# Shaping a nanobody against a phage head closure protein

The target was a phage head closure protein from Myroides, or possibly one domain of it. The binding site lay mostly on a set of strands and their adjoining loops, where hydrophobic side chains mingled with polar and positively charged ones.

Target sequence: MAVRKPYIGQMDRKIKILKVVNSKDRVGQEKSIIEVYSEPWAKLHSDFGSEDIDMAVMSSVSRVYVIRWRSDIERDGFKMLIEDCGVRYNVVSVSQLGRRSHLILKCVNEQ

Starting nanobody: EVQLVESGGGVVQPGGSLRLSCVASRILSGVFTMAWYRQTPGNQRDWLATILSSEFIDYADSVKGRFTVSRDNAKNTVYLQMNSLRPEDTALYYCRDEDTGYWGQGTLVTVSS

Modelled complex:
Amino acid sequence: MAVRKPYIGQMDRKIKILKVVNSKDRVGQEKSIIEVYSEPWAKLHSDFGSEDIDMAVMSSVSRVYVIRWRSDIERDGFKMLIEDCGVRYNVVSVSQLGRRSHLILKCVNEQ
Amino acid sequence: EVQLVESGGGVVQPGGSLRLSCVASRILSGVFTMAWYRQTPGNQRDWLATILSSEFIDYADSVKGRFTVSRDNAKNTVYLQMNSLRPEDTALYYCRDEDTGYWGQGTLVTVSS
């Protein structure tokens, strides 16, 4: 197939995008609640090329997900988490692939 | 912070080819998203191509089929191979780190008719 648009392959896994909502309890202490924000289809980028085997340069980013473009995730995704098969990751970077085509979500392990 | 240095610009005849290079001050890996833009006087910068990896590349319609972006992470370098150049490709060409928003200083390409 000779598709010259951004080509990601098929989106083959469903992920949860989670947001952190800060509030206060009855005594005024800060309390954080994690809510499911969206459940988009995603592609897990599993091949970073040969340099991805060099763990010294890749030590912080553990997952890269690609989803269809959305203005809300482009704006606020860096504040959110990803849950994939029960494992949570912090989003540390959101960038575009193309122009309003796809978003690249770069994640580190939670904690 | 990241510093980006473009090179490889020059004067070329229509139909010719050039390869631009963008050398980064940090190691480029498949986790960093890089892009090429160009600018003519009096106009905004136009996006040309974005690369995350060999499987995740996109091009503007105006250059698709003529320009190819690639990366060599061992050399901390992103390339833009420009073929079948036209006078309207004359511009200042920039690379950009799409994760940080930092720009290079640009390299000039002139396609003389």
């Amino acid at each position: 197939m000779a598709v010259r648009k951004p080509y990601i392959g098929q989106m083959d896994r469903k992920i949860k995008i989670l947001k952190v909502v800060n509030s206060k309890d009855r005594v005024g202490q800060e309390k954080s609640i994690i809510e499911v924000y969206s459940e988009p289809w995603a592609k897990l980028h599993s091949d970073f090329g040969s340099e991805d085997i060099d763990m010294a340069v890749m030590s912080s980013v553990s997952r890269v997900y690609v989803i269809r473009w959305r203005s809300d995730i482009e704006r606020d995704g860096f504040k959110m988490l990803i849950e994939d098969c029960g494992v949570r990751y912090n989003v540390v970077s959101v960038s575009q692939l193309g122009r309003r085509s796809h978003l690249i979500l770069k994640c580190v392990n939670e904690q | 912070e990241v510093q980006l240095v473009e090179s490889g610009g020059g004067v070329v005849q229509p139909g010719g080819s050039l390869r631009l290079s963008c050398v980064a001050s940090r190691i480029l890996s498949g986790v960093f998203t890089m892009a090429w833009y160009r600018q003519t006087p009096g106009n905004q910068r136009d996006w040309l191509a974005t690369i995350l990896s060999s499987e995740f590349i996109d091009y503007a319609d105006s250059v698709k089929g003529r320009f190819t972006v690639s990366r060599d992470n061992a050399k901390n370098t992103v390339y833009l191979q420009m073929n079948s150049l036209r006078p309207e490709d004359t511009a200042l060409y920039y690379c950009r780190d799409e994760d940080t928003g930092y720009w290079g200083q640009g390299t000039l390409v002139t396609v003389s008719s």

All structures and binding effects here were computed rather than measured, and the predictions may be mistaken. Residues are numbered sequentially along each chain, not by an antibody scheme. Replacements always refer to the nanobody, and each mutant was built from and compared with the best design so far, called the reference.

## 1. V31L+T50R

V31L+T50R reduced predicted binding relative to the reference, the starting nanobody. In CDR1, V31 had rested against the target's F48, M58 and V61, with its backbone hydrogen-bonded to K106. In CDR2, T50 had leaned on the target's L97. The mutant found no reliable pose. A long, charged arginine may have suited that leucine poorly, but either replacement could have been responsible.

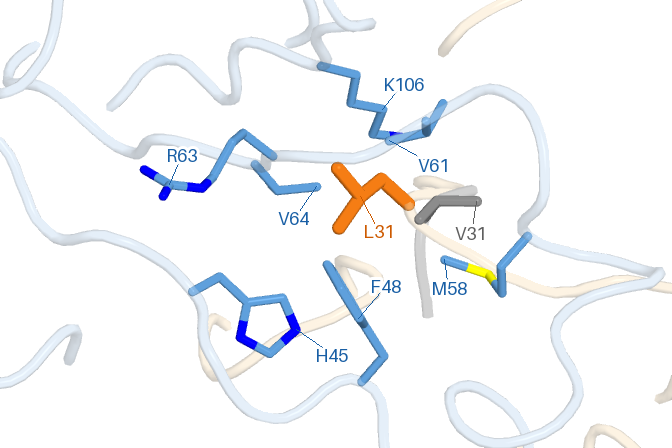
V31L laid onto the reference pose near target F48, M58, V61 and K106, with the old side chain gray, the new one orange and target residues blue. These views use one predicted model apiece and draw its polar contacts as dashes; only those that persist from model to model count as bonds in the text.

## 2. S29I+T50A

S29I+T50A was predicted to leave the nanobody a much poorer binder. S29 in CDR1 had only grazed the target's E51, while alanine at 50 removed much of the side chain that met the target's L97. Again the model could not place the binder with confidence. Both replacements of T50 had a companion, so the threonine's importance remained a suspicion.

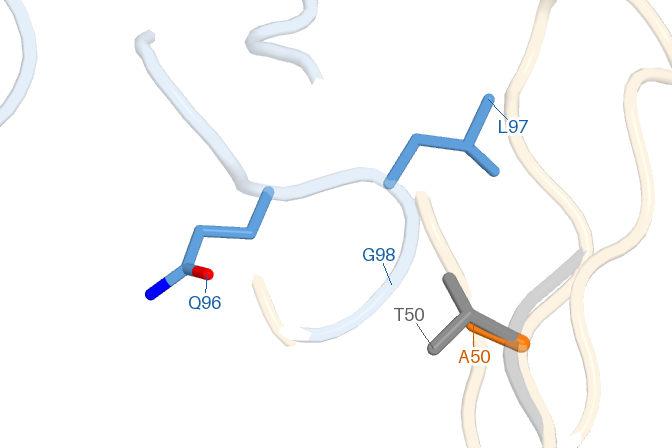
T50A laid onto the reference pose beside target Q96, L97 and G98.

## 3. T33V+D58E

T33V+D58E produced tighter binding in the model. Valine at 33 in CDR1 gave up threonine's hydrogen bonds to the target's S95 and K106 but still lay against I104. The longer glutamate at 58 in CDR2 left the target's P6, stayed on L97 and G98, and formed a hydrogen bond to S101.

The pose shifted, and framework Y37 gained a hydrogen bond to the target's R99. Glutamate's reach and valine's hydrophobic fit were both plausible contributors. This mutant became the reference.

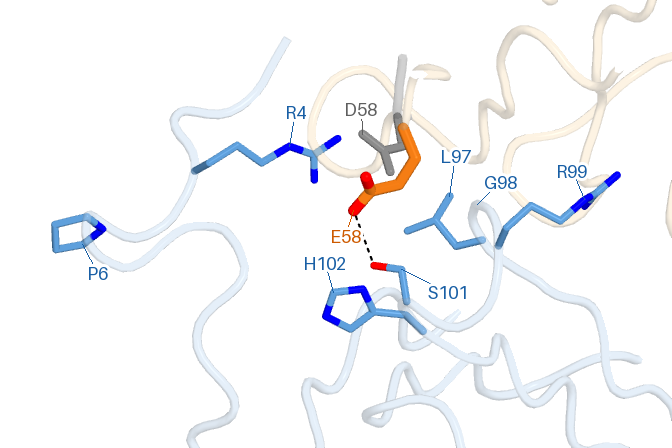
D58E with target P6, L97, G98 and S101.

## 4. L28N

L28N left predicted affinity about as it was. Neither leucine nor asparagine at this CDR1 position kept up any contact with the target, which probably explains why such different chemistry mattered so little, despite a shift in pose. The reference stayed.

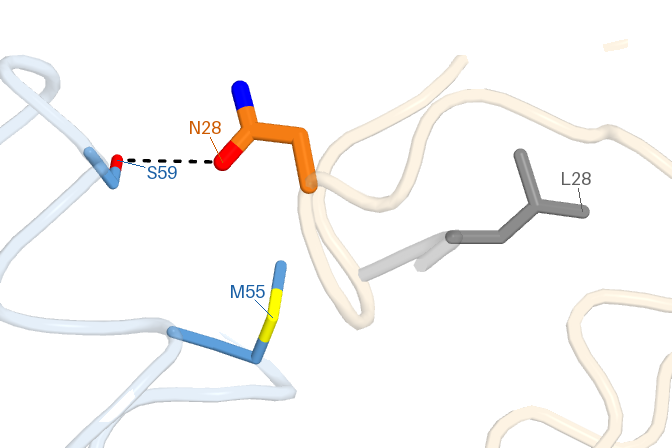
L28N near target M55 and S59, with the old binder laid onto the new pose.

## 5. G30A+F32Q+E58N

With G30A+F32Q+E58N, predicted binding weakened. In CDR1, G30 had brushed the target's H45 and F48, which alanine no longer did. Glutamine at 32 retained only phenylalanine's faint contact with the target's K106, losing that with V57.

N58 kept the hydrogen bond to the target's S101 and added one to the L97 backbone, but packed less against S101 in the shifted pose. An extra hydrogen bond did not guarantee a better design, and no single replacement could be blamed.

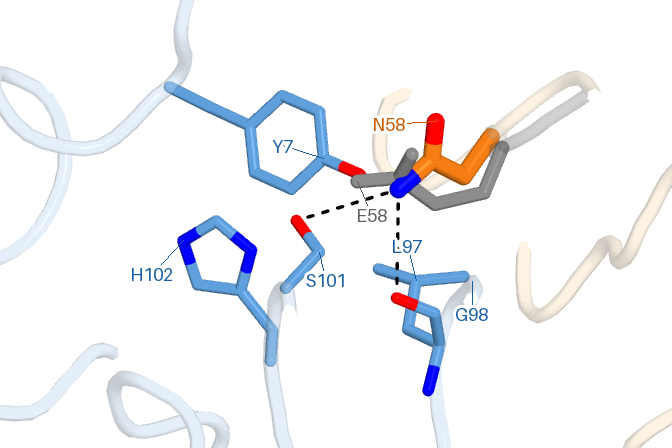
E58N with target L97, G98 and S101.

## 6. S29N+F32W+E55D

With S29N+F32W+E55D in place, the binder was expected to underperform the reference. N29 lost serine's light contact with the target's E51 and D52, and the bulky W32 merely skimmed K106. In CDR2, shortening E55 to aspartate exchanged glancing contacts with the target's I8 and K43 for one with G9. Losing reach toward that lysine may have hurt, though such marginal contacts explained little.

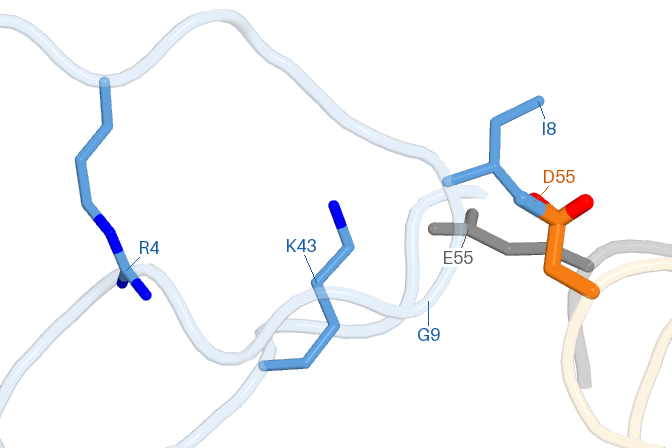
E55D with target I8, G9 and K43.

## 7. F32S

F32S on its own improved predicted binding. Phenylalanine had made only fleeting contact with the target's V57 and K106, and serine kept just the latter. Elsewhere, V31 stopped packing against the target's K106, and Y37 lost its bond to R99.

The contacts therefore did not explain the gain. Perhaps a small, neutral side chain let CDR1 settle more comfortably than a large ring with little to rest on. This mutant became the reference.

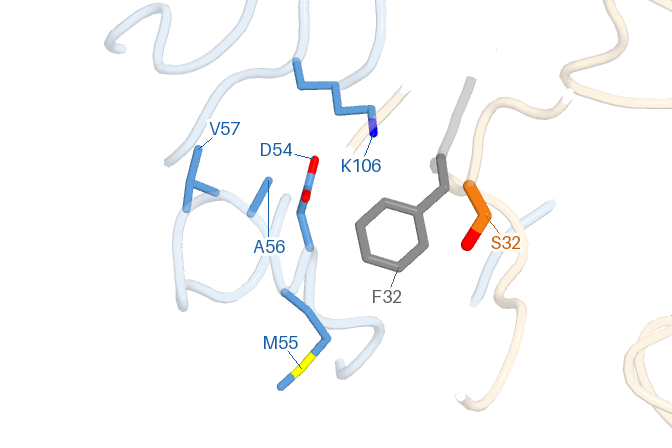
F32S with target D54, V57 and K106.

## 8. V33R+S53T+D99N

V33R+S53T+D99N was predicted to make a far poorer binder, and no dependable pose emerged. V33 had sat on the target's I104, and S53 in CDR2 had been at the edge of H45. D99 in CDR3 had formed a salt bridge with the target's K106, although it also lay near the like-charged D54.

Adding arginine and removing an acid near that lysine plausibly spoiled the charge balance, but the effects could not be separated.

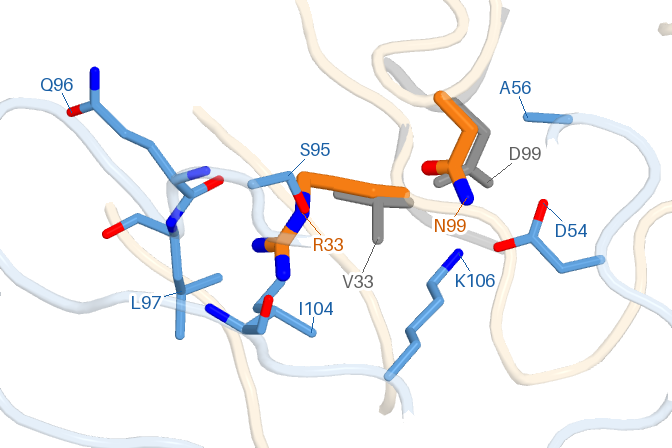
D99N and V33R laid onto the reference pose near target D54, I104 and K106.

## 9. S32F+S53D

S32F+S53D produced much weaker computed binding. The restored phenylalanine, like serine, hardly reached the target's K106. D53 turned a slight contact with the target's H45 into a hydrogen bond, and D99 gained one to S95, while E58 lost one to H102.

Undoing F32S probably accounted for part of the drop. Aspartate may also have paid more for shedding water than its new bond returned.

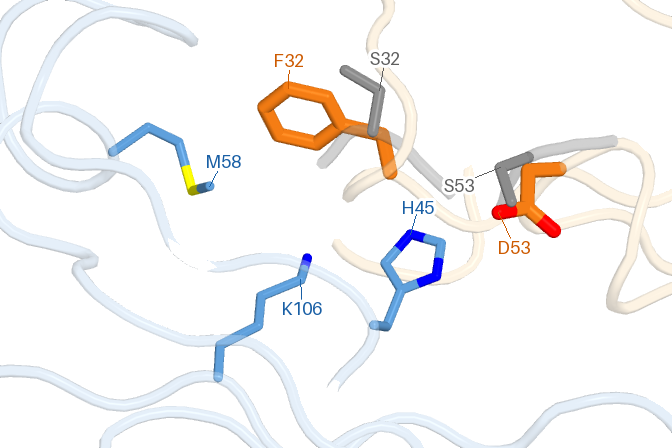
S53D and S32F with target H45, M58 and K106.

## 10. F56R

F56R sharply weakened predicted affinity. The CDR2 ring had nestled among the target's K43, H45, V66 and L97, and with arginine the model found no convincing pose. This lone replacement suggested that the patch needed a hydrophobic partner, and that a positive charge beside the target's K43 was unwelcome.

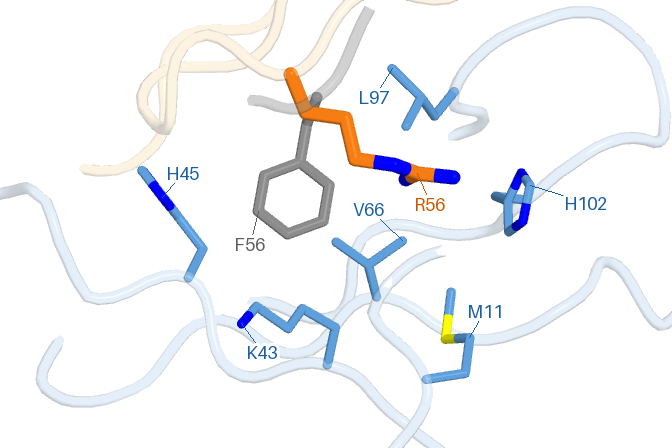
F56R laid onto the reference pose among target K43, H45, V66 and L97.

## 11. S32D

With S32D, modelled binding weakened. An acid near the target's K106 might have seemed attractive, but aspartate only grazed it, as serine had. D99 gained a hydrogen bond to the target's S95, whereas S29 came away from D52 and E55 lost a salt bridge with K43. The added charge seemingly unsettled the interface without finding a partner of its own.

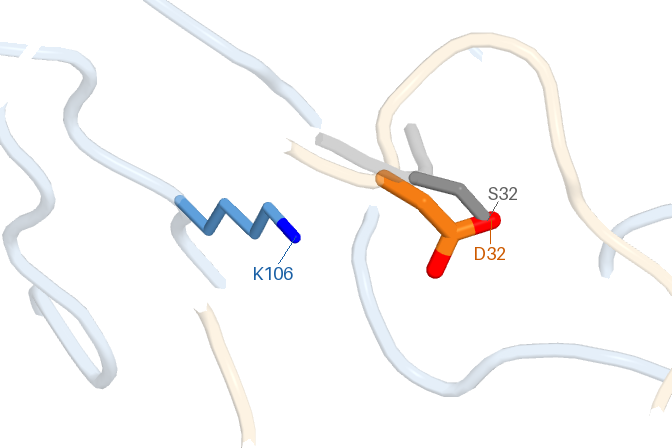
S32D beside target K106.

## 12. L28N+V31I

With L28N+V31I in place, the binder was predicted to roughly match the reference. Position 28 again stayed clear of the target. I31 preserved valine's contacts with the target's F48, V61 and V64 and its backbone bond to K106, and now packed against that lysine too.

Y37 and D99 gained hydrogen bonds to the target's R99 and S95. However, S29 left the target's D52, and G30 and F56 let go of H45. Gains and losses apparently cancelled, and the reference stayed.

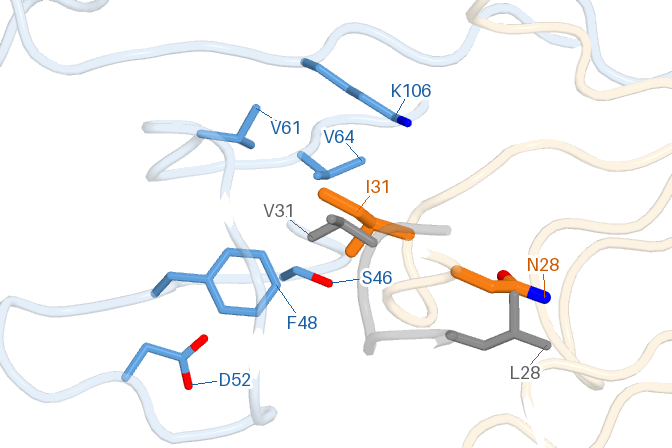
V31I and L28N with target F48, V61, V64 and K106.

## 13. I27L+S29F+V31I

I27L+S29F+V31I improved predicted binding over the reference. Position 27 in CDR1 had no lasting target contact before or after, and F29 gave up serine's contact with the target's D52. I31 again added packing against K106.

As the pose shifted, V33 settled against the target's S95, Y37 bonded to R99, and T50 bonded to the G98 backbone. Some contacts with the target's H45 and H102 disappeared. Because V31I had brought no net gain alongside L28N, the other replacements may have helped indirectly by reshaping the loop. This mutant became the reference.

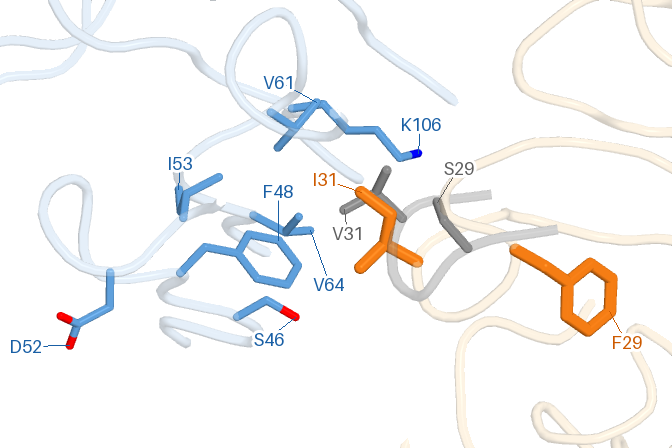
V31I and S29F with target F48, D52, V61, V64 and K106.

## 14. I31Y+V33A

I31Y+V33A was predicted to leave a much poorer binder. Tyrosine only skimmed the target's F48, I53, V64 and K106, losing isoleucine's close packing and backbone hydrogen bond. Alanine left the target's S95 and scarcely met I104. The pose shifted, and Y37 and T50 lost their hydrogen bonds. One side chain was probably too large and the other too small, though their shares were unknown.

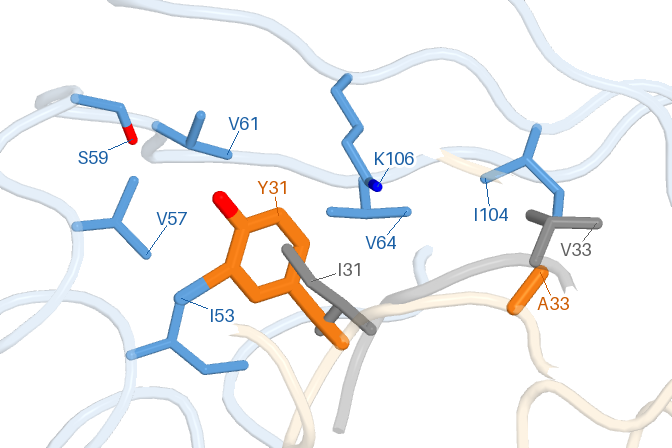
I31Y and V33A with target V61, V64, I104 and K106.

## 15. I31R

I31R produced far weaker binding in the model. Arginine kept the backbone bond to the target's K106, stayed against V61 and even bonded to its backbone. But packing against F48, V64 and K106 vanished, as did the hydrogen bonds from Y37 and T50. A new polar contact seemingly could not replace a snug hydrophobic fit.

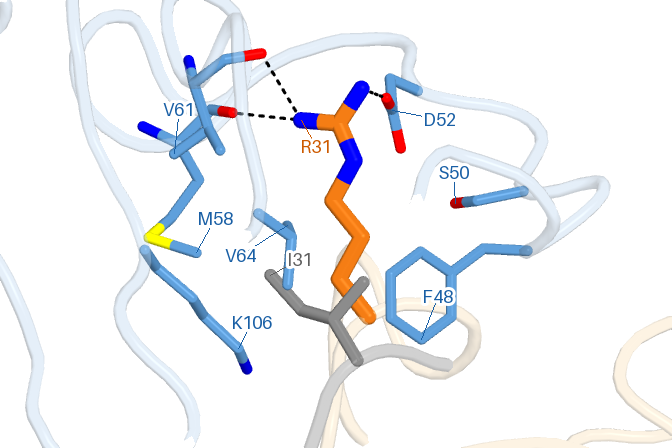
I31R with target F48, V61, V64 and K106.

## 16. I31S+L52R+E55D

I31S+L52R+E55D greatly weakened predicted affinity, and the nanobody adopted a different pose. S31 lost all of isoleucine's contacts, and D55 lost the salt bridge to the target's K43. In CDR2, L52 had lain against the target's H45 and I104, whereas arginine packed against the target's Y37 and bonded to the backbone there and at V36. Changing several anchors together probably dislodged the binder.

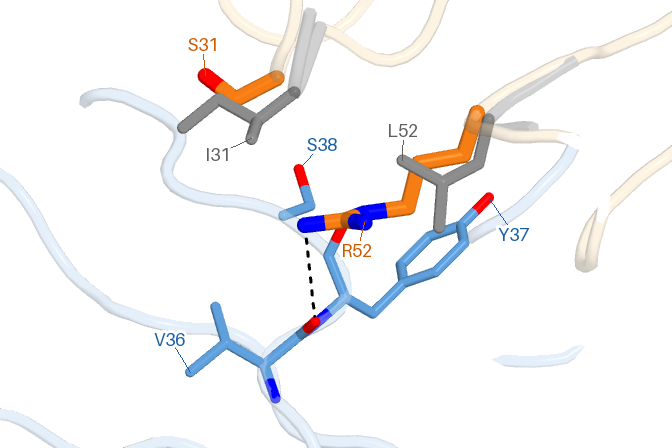
L52R and I31S near target V36, Y37 and S38, with the old binder laid onto the new pose.

## What this target wants

The best design was mutant 13, carrying I27L+S29F+V31I+F32S+T33V+D58E. It was predicted to bind far better than the starting nanobody, with a confidently modelled interface.

Final nanobody: EVQLVESGGGVVQPGGSLRLSCVASRLLFGISVMAWYRQTPGNQRDWLATILSSEFIEYADSVKGRFTVSRDNAKNTVYLQMNSLRPEDTALYYCRDEDTGYWGQGTLVTVSS

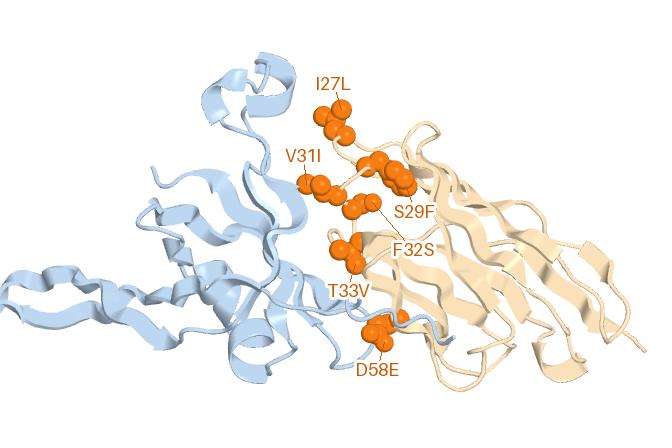
The final complex, with the target pale blue, the binder pale orange and side chains that differ from the start as orange spheres.

The predictions favored hydrophobic side chains at the centre of the interface. That meant isoleucine or valine at binder position 31 against the target's F48, V61 and V64, and an aromatic ring at 56 against V66 and L97. V33 and L52 covered the target's I104, while W47 and T50 met the stretch from L97 to R99.

Polar partners surrounded this core: binder E55 with target K43, D99 with K106 and S95, E58 with S101, and Y37 with R99. None of these was tested alone. At position 32, small, neutral serine fared better than phenylalanine or aspartate.

Above all, the predictions argued against arginine at 31 or 56. Mutants with arginine at 33, 50 or 52 also suffered, though always with other replacements present. The model gave little reason to trade close hydrophobic packing for an extra hydrogen bond.